# Nanobody edits at the surface of an HRDC domain-containing protein

## Target and site

The target was an HRDC domain-containing protein from a Verrucomicrobiota bacterium, possibly a single domain of it. Its site comprised the helical residues Leu133, Phe139, Pro162, Trp163, Glu166 and Leu167, and the loop residues Asp47, Arg48, Gly134, Met135 and Val161 are listed with the sequence below.

Target sequence: MEQAAVARARKQDEFWRVRGSGLIHGRPAAVLRELWQWREREAEMADRPPFHILQNENLLNAAVSVASGSVPDYKHFSPRRRQAFREAARLGLAVPESDWPVLSRRFGTRPTAEMVRRTEELRQRRDKSAKELGMESSFIAPRGTLEAIAADHARAASLLVPWQRELLGIA

Starting nanobody: QVQLQESGGGLVQPGGSLRLSCAASGDISRILLVGWYRQSPGKQRELVATIDGEGNTYHVYSVKGRFTISRENAKNAWYLQMNSLKPEDTGVYYCHAYIRGSRSSWGQGTQVTVSS

Structure prediction before any mutation:
């Protein structure tokens, strides 16, 4: 029941790799994955978006802290939520090394100056289009997607649909 | 070029429902994304929901679970089903089409008023 199929689905989809997590791997990533799942459950119970529970930057920082042996104290959480957070942290720490997430191909190499420049060009076009259309920039394309396309333009067709590619200036 | 015409607005009590329609004419095969926007009194126009040619939808958080964007290909029409309406949903609702070649087309808008 709690089997490889569930783990494959999470790894394959990688929804837990929130914006800003491109270089997270190993124990911190295992903790991040468990904390991400905790945040999703808390958001569902509260009928709130996940970022109302804990913003991505703080989720990332928490995962790094927990992996280093320091559990954050969120005084504004209810006792139940604090306990659920501590349990998720414990589960992440208990993940065996063989099951630790690795860097994805999209984030597996250090960016060159050229890749950084290309990513910034895509980001600027994305952000301009987001402002013009009144939508969240990550809905057009998350930063990790821009970085992947900057590294390998052929991936644009598999990562984005036609309107997203048009907004980014990618045929 | 693409022309859009909204309909279906009106006056409704809190908790009520409306369905907005957006009919498209002209060169509709070039439409890449359709969205509903609204402009509330004293505020700037804001996105409400989108749907693309593959049927993927997006709804802003304030309407998620209450509003549903959909399309009917046979009639070249898009809809915004609005349930559990609140006074803060009051405004002029605009249909928008993003068109291949980085062009936009806007409808003239339809008024939605939620008041007891």
């Amino acid at each position: 029941m709690e089997q490889a199929a569930v783990a494959r689905a999470r790894k394959q989809d990688e929804f837990w790799r929130v914006r800003g997590s491109g270089l997270i791997h190993g124990r911190p990533a295992a903790v991040l994955r468990e904390l991400w799942q905790w945040r999703e459950r808390e958001a569902e119970m509260a009928d709130r978006p996940p970022f109302h529970i804990l913003q991505n930057e703080n989720l990332l920082n928490a995962a790094v802290s927990v992996a280093s042996g320091s559990v954050p104290d969120y005084k504004h959480f209810s006792p139940r939520r604090r306990q659920a957070f501590r349990e998720a942290a414990r589960l992440g720490l208990a993940v065996p090394e063989s099951d630790w997430p690795v860097l994805s191909r999209r984030f597996g190499t250090r960016p060159t100056a050229e890749m950084v420049r290309r990513t910034e060009e895509l980001r600027q076009r994305r952000d301009k289009s987001a402002k013009e259309l009144g939508m969240e920039s990550s809905f057009i394309a998350p930063r990790g997607t821009l970085e992947a396309i900057a590294a390998d333009h052929a991936r644009a067709a598999s990562l984005l649909v036609p309107w997203q590619r048009e907004l980014l200036g990618i045929a | 070029q693409v022309q859009l015409q909204e309909s279906g607005g009106g006056l409704v009590q809190p908790g009520g429902s409306l369905r907005l329609s957006c009919a498209a004419s002209g060169d509709i095969s070039r439409i890449l994304l359709v969205g509903w926007y609204r402009q509330s009194p004293g505020k700037q126009r804001e996105l409400v929901a989108t749907i693309d040619g593959e049927g993927n939808t997006y709804h802003v958080y304030s309407v998620k679970g209450r509003f549903t964007i959909s399309r009917e290909n046979a009639k070249n029409a898009w809809y915004l089903q609005m349930n559990s309406l609140k006074p803060e949903d009051t405004g002029v609702y605009y249909c928008h089409a993003y068109i291949r070649g980085s062009r936009s087309s806007w409808g003239q808008g339809t008024q939605v008023t939620v008041s007891s």

The binder was a 116-residue nanobody, numbered sequentially rather than by an antibody scheme. Each design was made from the running best and compared with it. All structures and binding changes were predicted computationally, and none was confirmed by measurement.

## CDR contacts around Trp163

Introduced into the binder, L32F/L33V gave a much lower predicted affinity. Both CDR1 leucines had rested against the target's Trp163, with Leu32 also reaching Glu166. The variant had no reliable pose. A larger ring beside a shorter, branched side chain may have fitted poorly, but the two effects could not be separated.

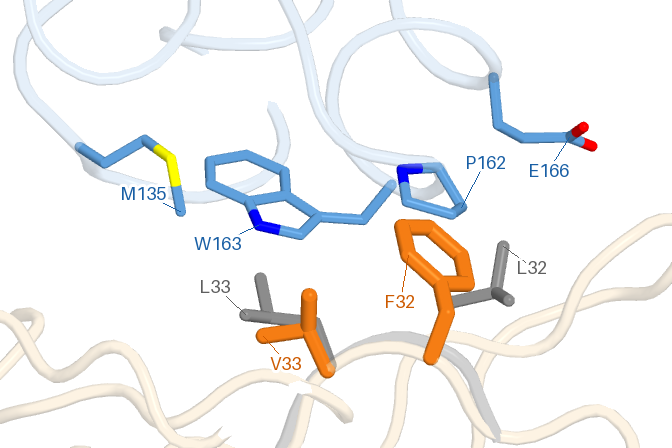
L32F/L33V overlaid on the earlier pose near Trp163 and Glu166, with old side chains gray, new ones orange and target residues blue. The close-ups each come from a single predicted structure, whose polar contacts are dashed; the description keeps to bonds found in a majority of the models.

With Y58E/Y98S, predicted binding fell sharply. The binder's Tyr58 in CDR2 had lain against the target's Phe139, and Tyr98 in CDR3 against Glu166 and Leu167. No dependable pose emerged, plausibly because a charged side chain and a small polar one could not replace the rings' nonpolar surface.

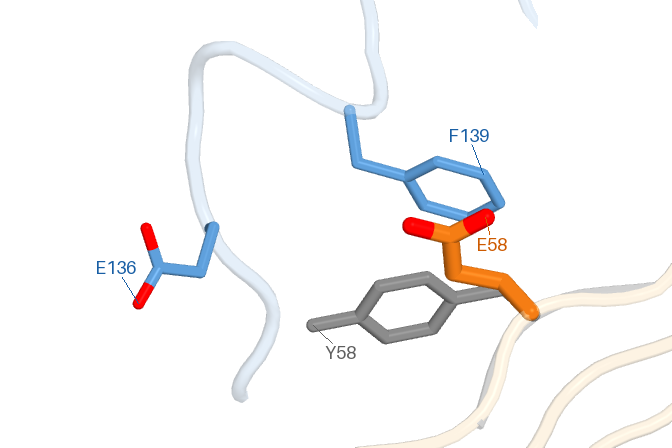
Y58E overlaid on the earlier pose, with target Glu136 and Phe139.

E54D/R100K seemed not to matter for predicted binding and was not kept. In CDR2, Glu54 had packed against the target's Val161, which the shorter aspartate only grazed. In CDR3, lysine was as marginal to the target's Glu166 as arginine had been. Both edits preserved charge.

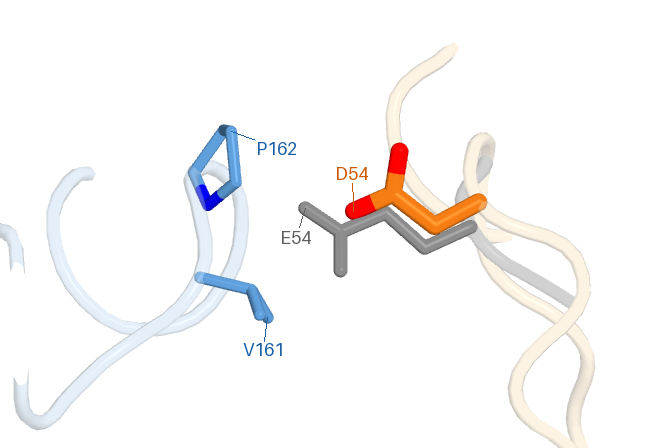
E54D beside target Val161 and Pro162.

After L33W/Y98F, the computed affinity was far lower. Binder Leu33 had contacted Trp163, and Tyr98 had contacted Glu166 and Leu167, but the variant could not be placed reliably. Tryptophan may have crowded Trp163, whereas the phenylalanine edit removed only a hydroxyl.

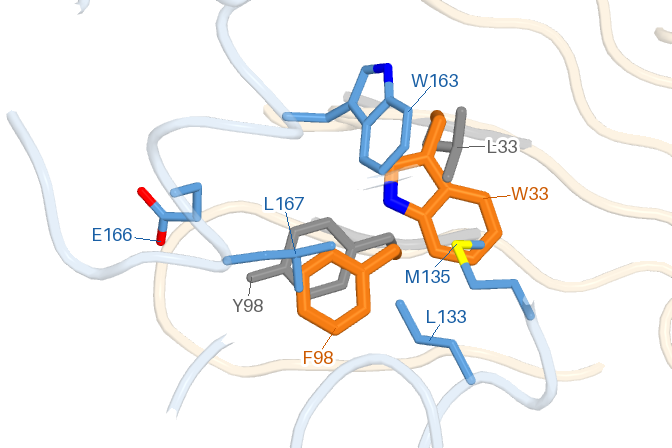
L33W/Y98F overlaid on the earlier pose, with target Trp163, Glu166 and Leu167.

## CDR2 near Phe139 and Val161

Bearing N56Q/Y58F, the binder was predicted to bind less strongly. Its Asn56 had only brushed the target's Val161, while Tyr58 had packed against Phe139. The new pose was uncertain, and the contacts did not explain why such conservative edits were unfavorable.

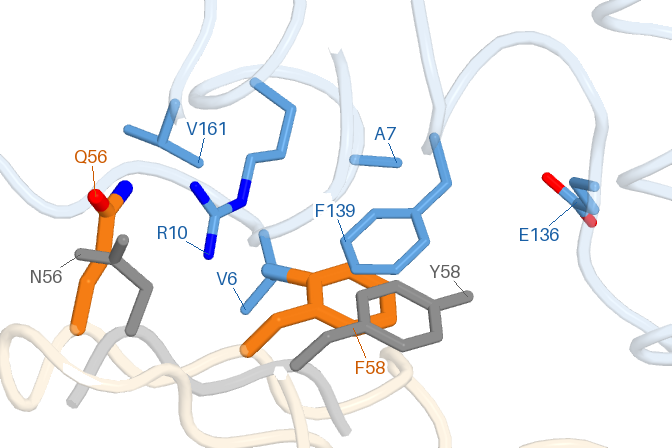
N56Q/Y58F with target Phe139 and Val161.

L33V/N56F gave a greatly reduced predicted affinity, with no trustworthy pose. It shortened the binder side chain lying on Trp163 and placed a ring where Asn56 had skimmed Val161. Both designs containing Val33 had now fared badly, suggesting a need for leucine's reach, although neither isolated that edit.

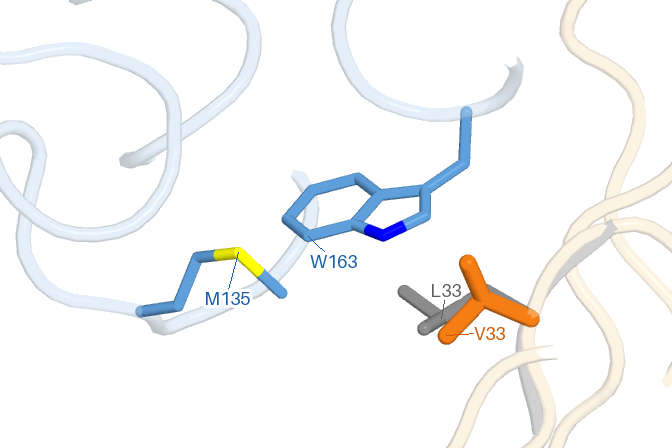
L33V overlaid on the earlier pose, with target Met135 and Trp163.

With D52G/Y58M/S102V, predicted binding stayed about level, and the edits were dropped. The binder's Asp52 had hydrogen-bonded to and packed against Trp163, which glycine scarcely reached. Val102 lost serine's hydrogen bonds to Glu166, while Met58 kept the Phe139 contact and added Trp163.

The pose also shifted: binder Leu47 gained Phe139, Glu54 moved from Val161 to Pro162, and Gly101 lost its backbone bond to Glu166. New packing may have offset the lost polar contacts.

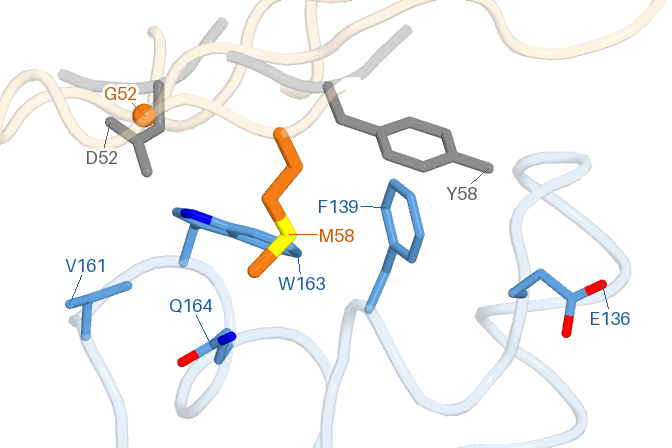
D52G/Y58M with target Phe139, Val161 and Trp163.

## CDR3 against Trp163, Glu166 and Leu167

Y98F/S102N seemed to help predicted binding and became the running best. The binder's Phe98 retained tyrosine's contacts with Glu166 and Leu167 and added Trp163. Asn102 kept the backbone hydrogen bond to Glu166 but lost serine's additional bond. A ring without a hydroxyl may have suited this largely nonpolar patch. The result also pointed to Trp33 as the likelier problem in L33W/Y98F.

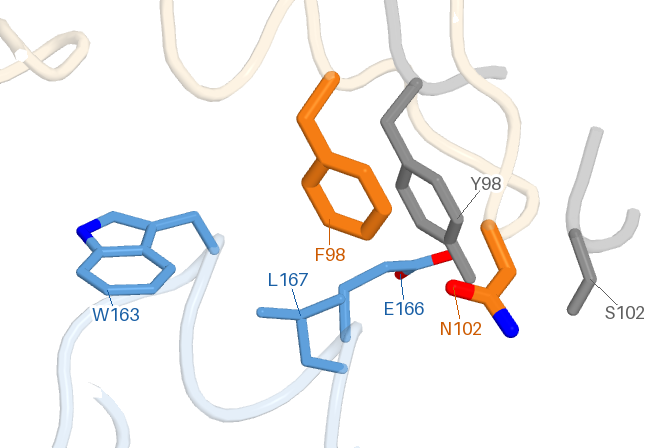
Y98F/S102N with target Trp163, Glu166 and Leu167.

After Y58M/F98L, the predicted affinity was higher, and both edits were carried forward. Binder Met58 lay against Phe139 as tyrosine had. Leu98 held Trp163 and Leu167 but no longer packed against Glu166. Neither position appeared to need a ring, and flexible nonpolar side chains may have fitted more closely.

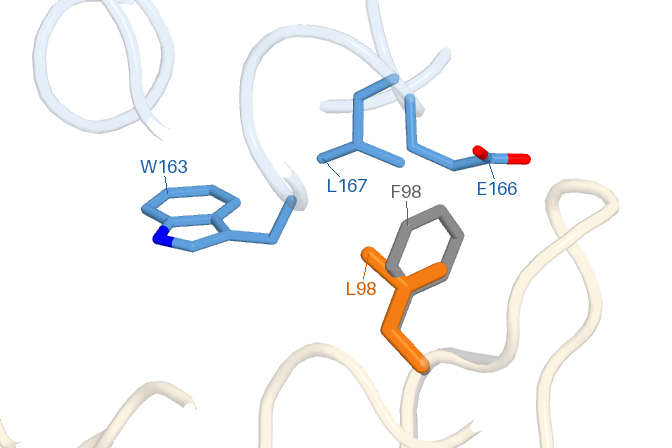
F98L with target Trp163, Glu166 and Leu167.

## The Leu133–Met135 and Val161–Pro162 patches

Bearing T50E/H96F, the binder was predicted to bind far less strongly. Thr50 in CDR2 had lightly touched the target's Met135, and His96 in CDR3 had lightly touched Leu133. The variant lacked a reliable pose. Those sites may have had little room for a charged group or a larger ring.

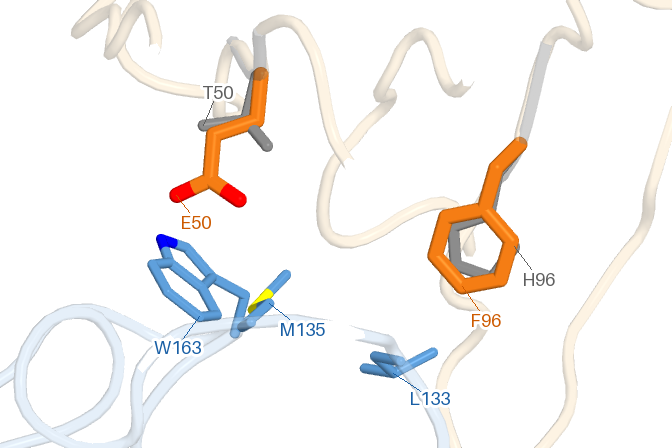
T50E/H96F overlaid on the earlier pose, with target Leu133, Met135 and Trp163.

Introduced together, G53N/E54L/S104N improved the predicted affinity and gave a new running best. The binder's Glu54 had by then only grazed Val161 and Pro162, whereas leucine packed against Val161. Asn53 brushed Pro162, where glycine had made no stable contact, and Asn104 remained as peripheral to Leu133 as serine. The unedited His96 now packed against Leu133. Pairing leucine with valine was a plausible source of the gain, although no edit was isolated.

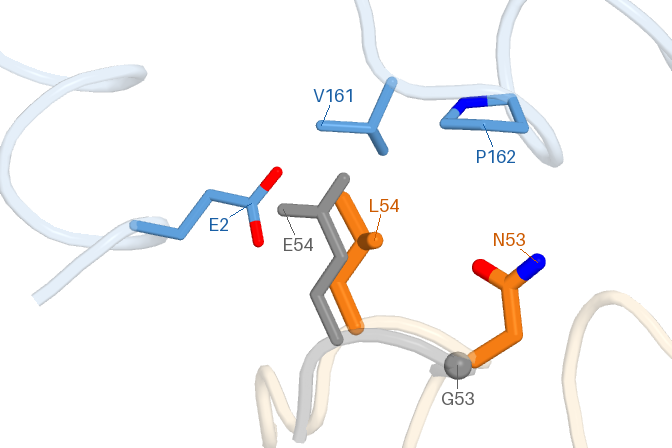
G53N/E54L with the old binder overlaid on the new pose, beside target Val161 and Pro162.

With L54R/H96V/N102R, predicted binding dropped steeply, and the pose shifted. Binder Arg54 still lay against Val161, but Val96 lost histidine's packing on Leu133, and Arg102 lost the backbone bond to Glu166. Despite its complementary charge, arginine made no lasting contact with that glutamate. The two lost contacts probably contributed to the decline.

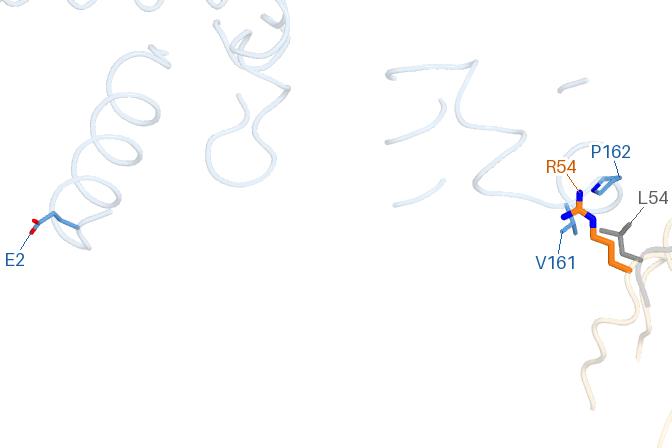
L54R with target Val161 and Pro162.

## Phe139, Glu166 and the CDR1 contact

M58Q/R100S seemed to hurt predicted binding and was discarded. Binder Gln58 still packed against Phe139, and Ser100, like arginine, only skimmed Glu166. The contacts did not account for the loss, although an amide may have been a poorer partner than methionine for the aromatic ring.

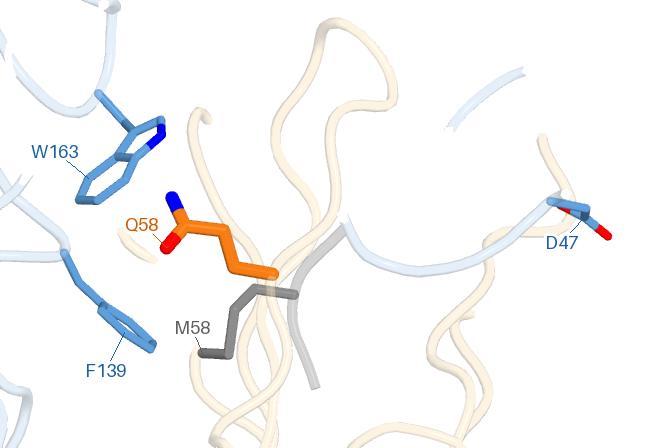
M58Q with target Asp47, Phe139 and Trp163.

After M58F/R100N, the computed affinity was about the same, so the running best stood. Binder Phe58 preserved the Phe139 contact, and Asn100 formed a hydrogen bond to Glu166, which arginine had hardly reached. The added bond brought no net gain in this pairing.

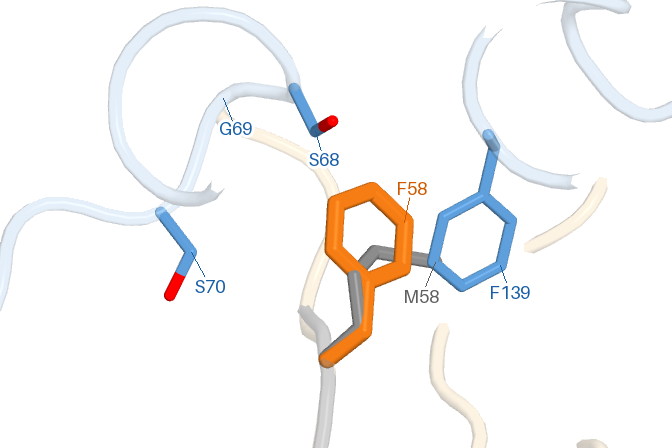
M58F with the old binder overlaid on the new pose, beside target Phe139.

Bearing L32R/L33R/L54N, the binder was predicted to bind much more weakly and had no dependable pose. Its Leu32 had covered Pro162, Trp163 and Glu166, Leu33 had contacted Trp163, and Leu54 had contacted Val161. Charged and polar replacements probably disrupted packing across this mostly hydrophobic stretch.

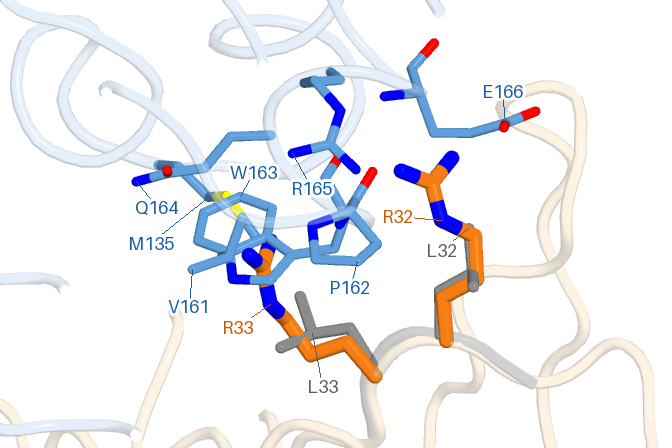
L32R/L33R overlaid on the earlier pose, with target Pro162, Trp163 and Glu166.

## The assembled interface

The best design carried G53N/E54L/Y58M/Y98L/S102N/S104N. It was predicted to bind far better than the starting nanobody, and its interface was modelled with confidence.

Final nanobody: QVQLQESGGGLVQPGGSLRLSCAASGDISRILLVGWYRQSPGKQRELVATIDNLGNTMHVYSVKGRFTISRENAKNAWYLQMNSLKPEDTGVYYCHALIRGNRNSWGQGTQVTVSS

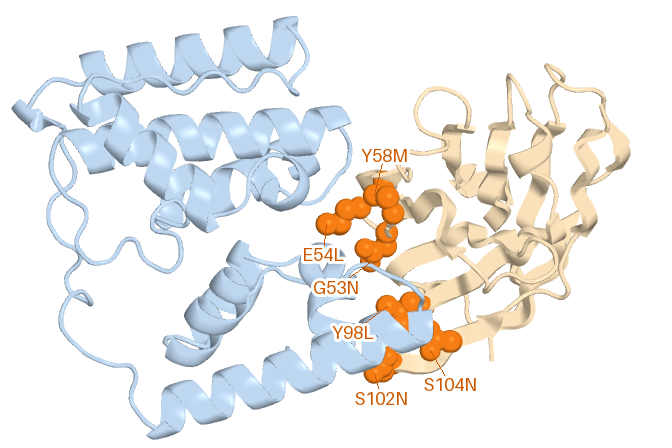
The final complex, with the target pale blue, the binder pale orange and side chains that differ from the start as orange spheres.

## What the target wants

The predictions favored medium-sized nonpolar side chains around the target's Trp163, with leucine at binder positions 32, 33 and 98 and Asp52 packed alongside. They also favored Leu54 against Val161 and methionine at 58 against Phe139, where phenylalanine was comparable in one pairing.

At the edges, the favored arrangement kept binder His96 and framework Tyr37 against Leu133, with Tyr37 hydrogen-bonded to its backbone, and framework Tyr61 against Arg48. The target's Glu166 was held by backbone hydrogen bonds from Gly101 and Asn102.

The predictions argued against resizing or charging the CDR1 leucines, placing glutamate or glutamine at 58, using serine at 98, or replacing His96. Neither arginine at 102 nor a new hydrogen bond from 100 accompanied an improvement. Because every design combined edits, these preferences remain inferences about individual positions.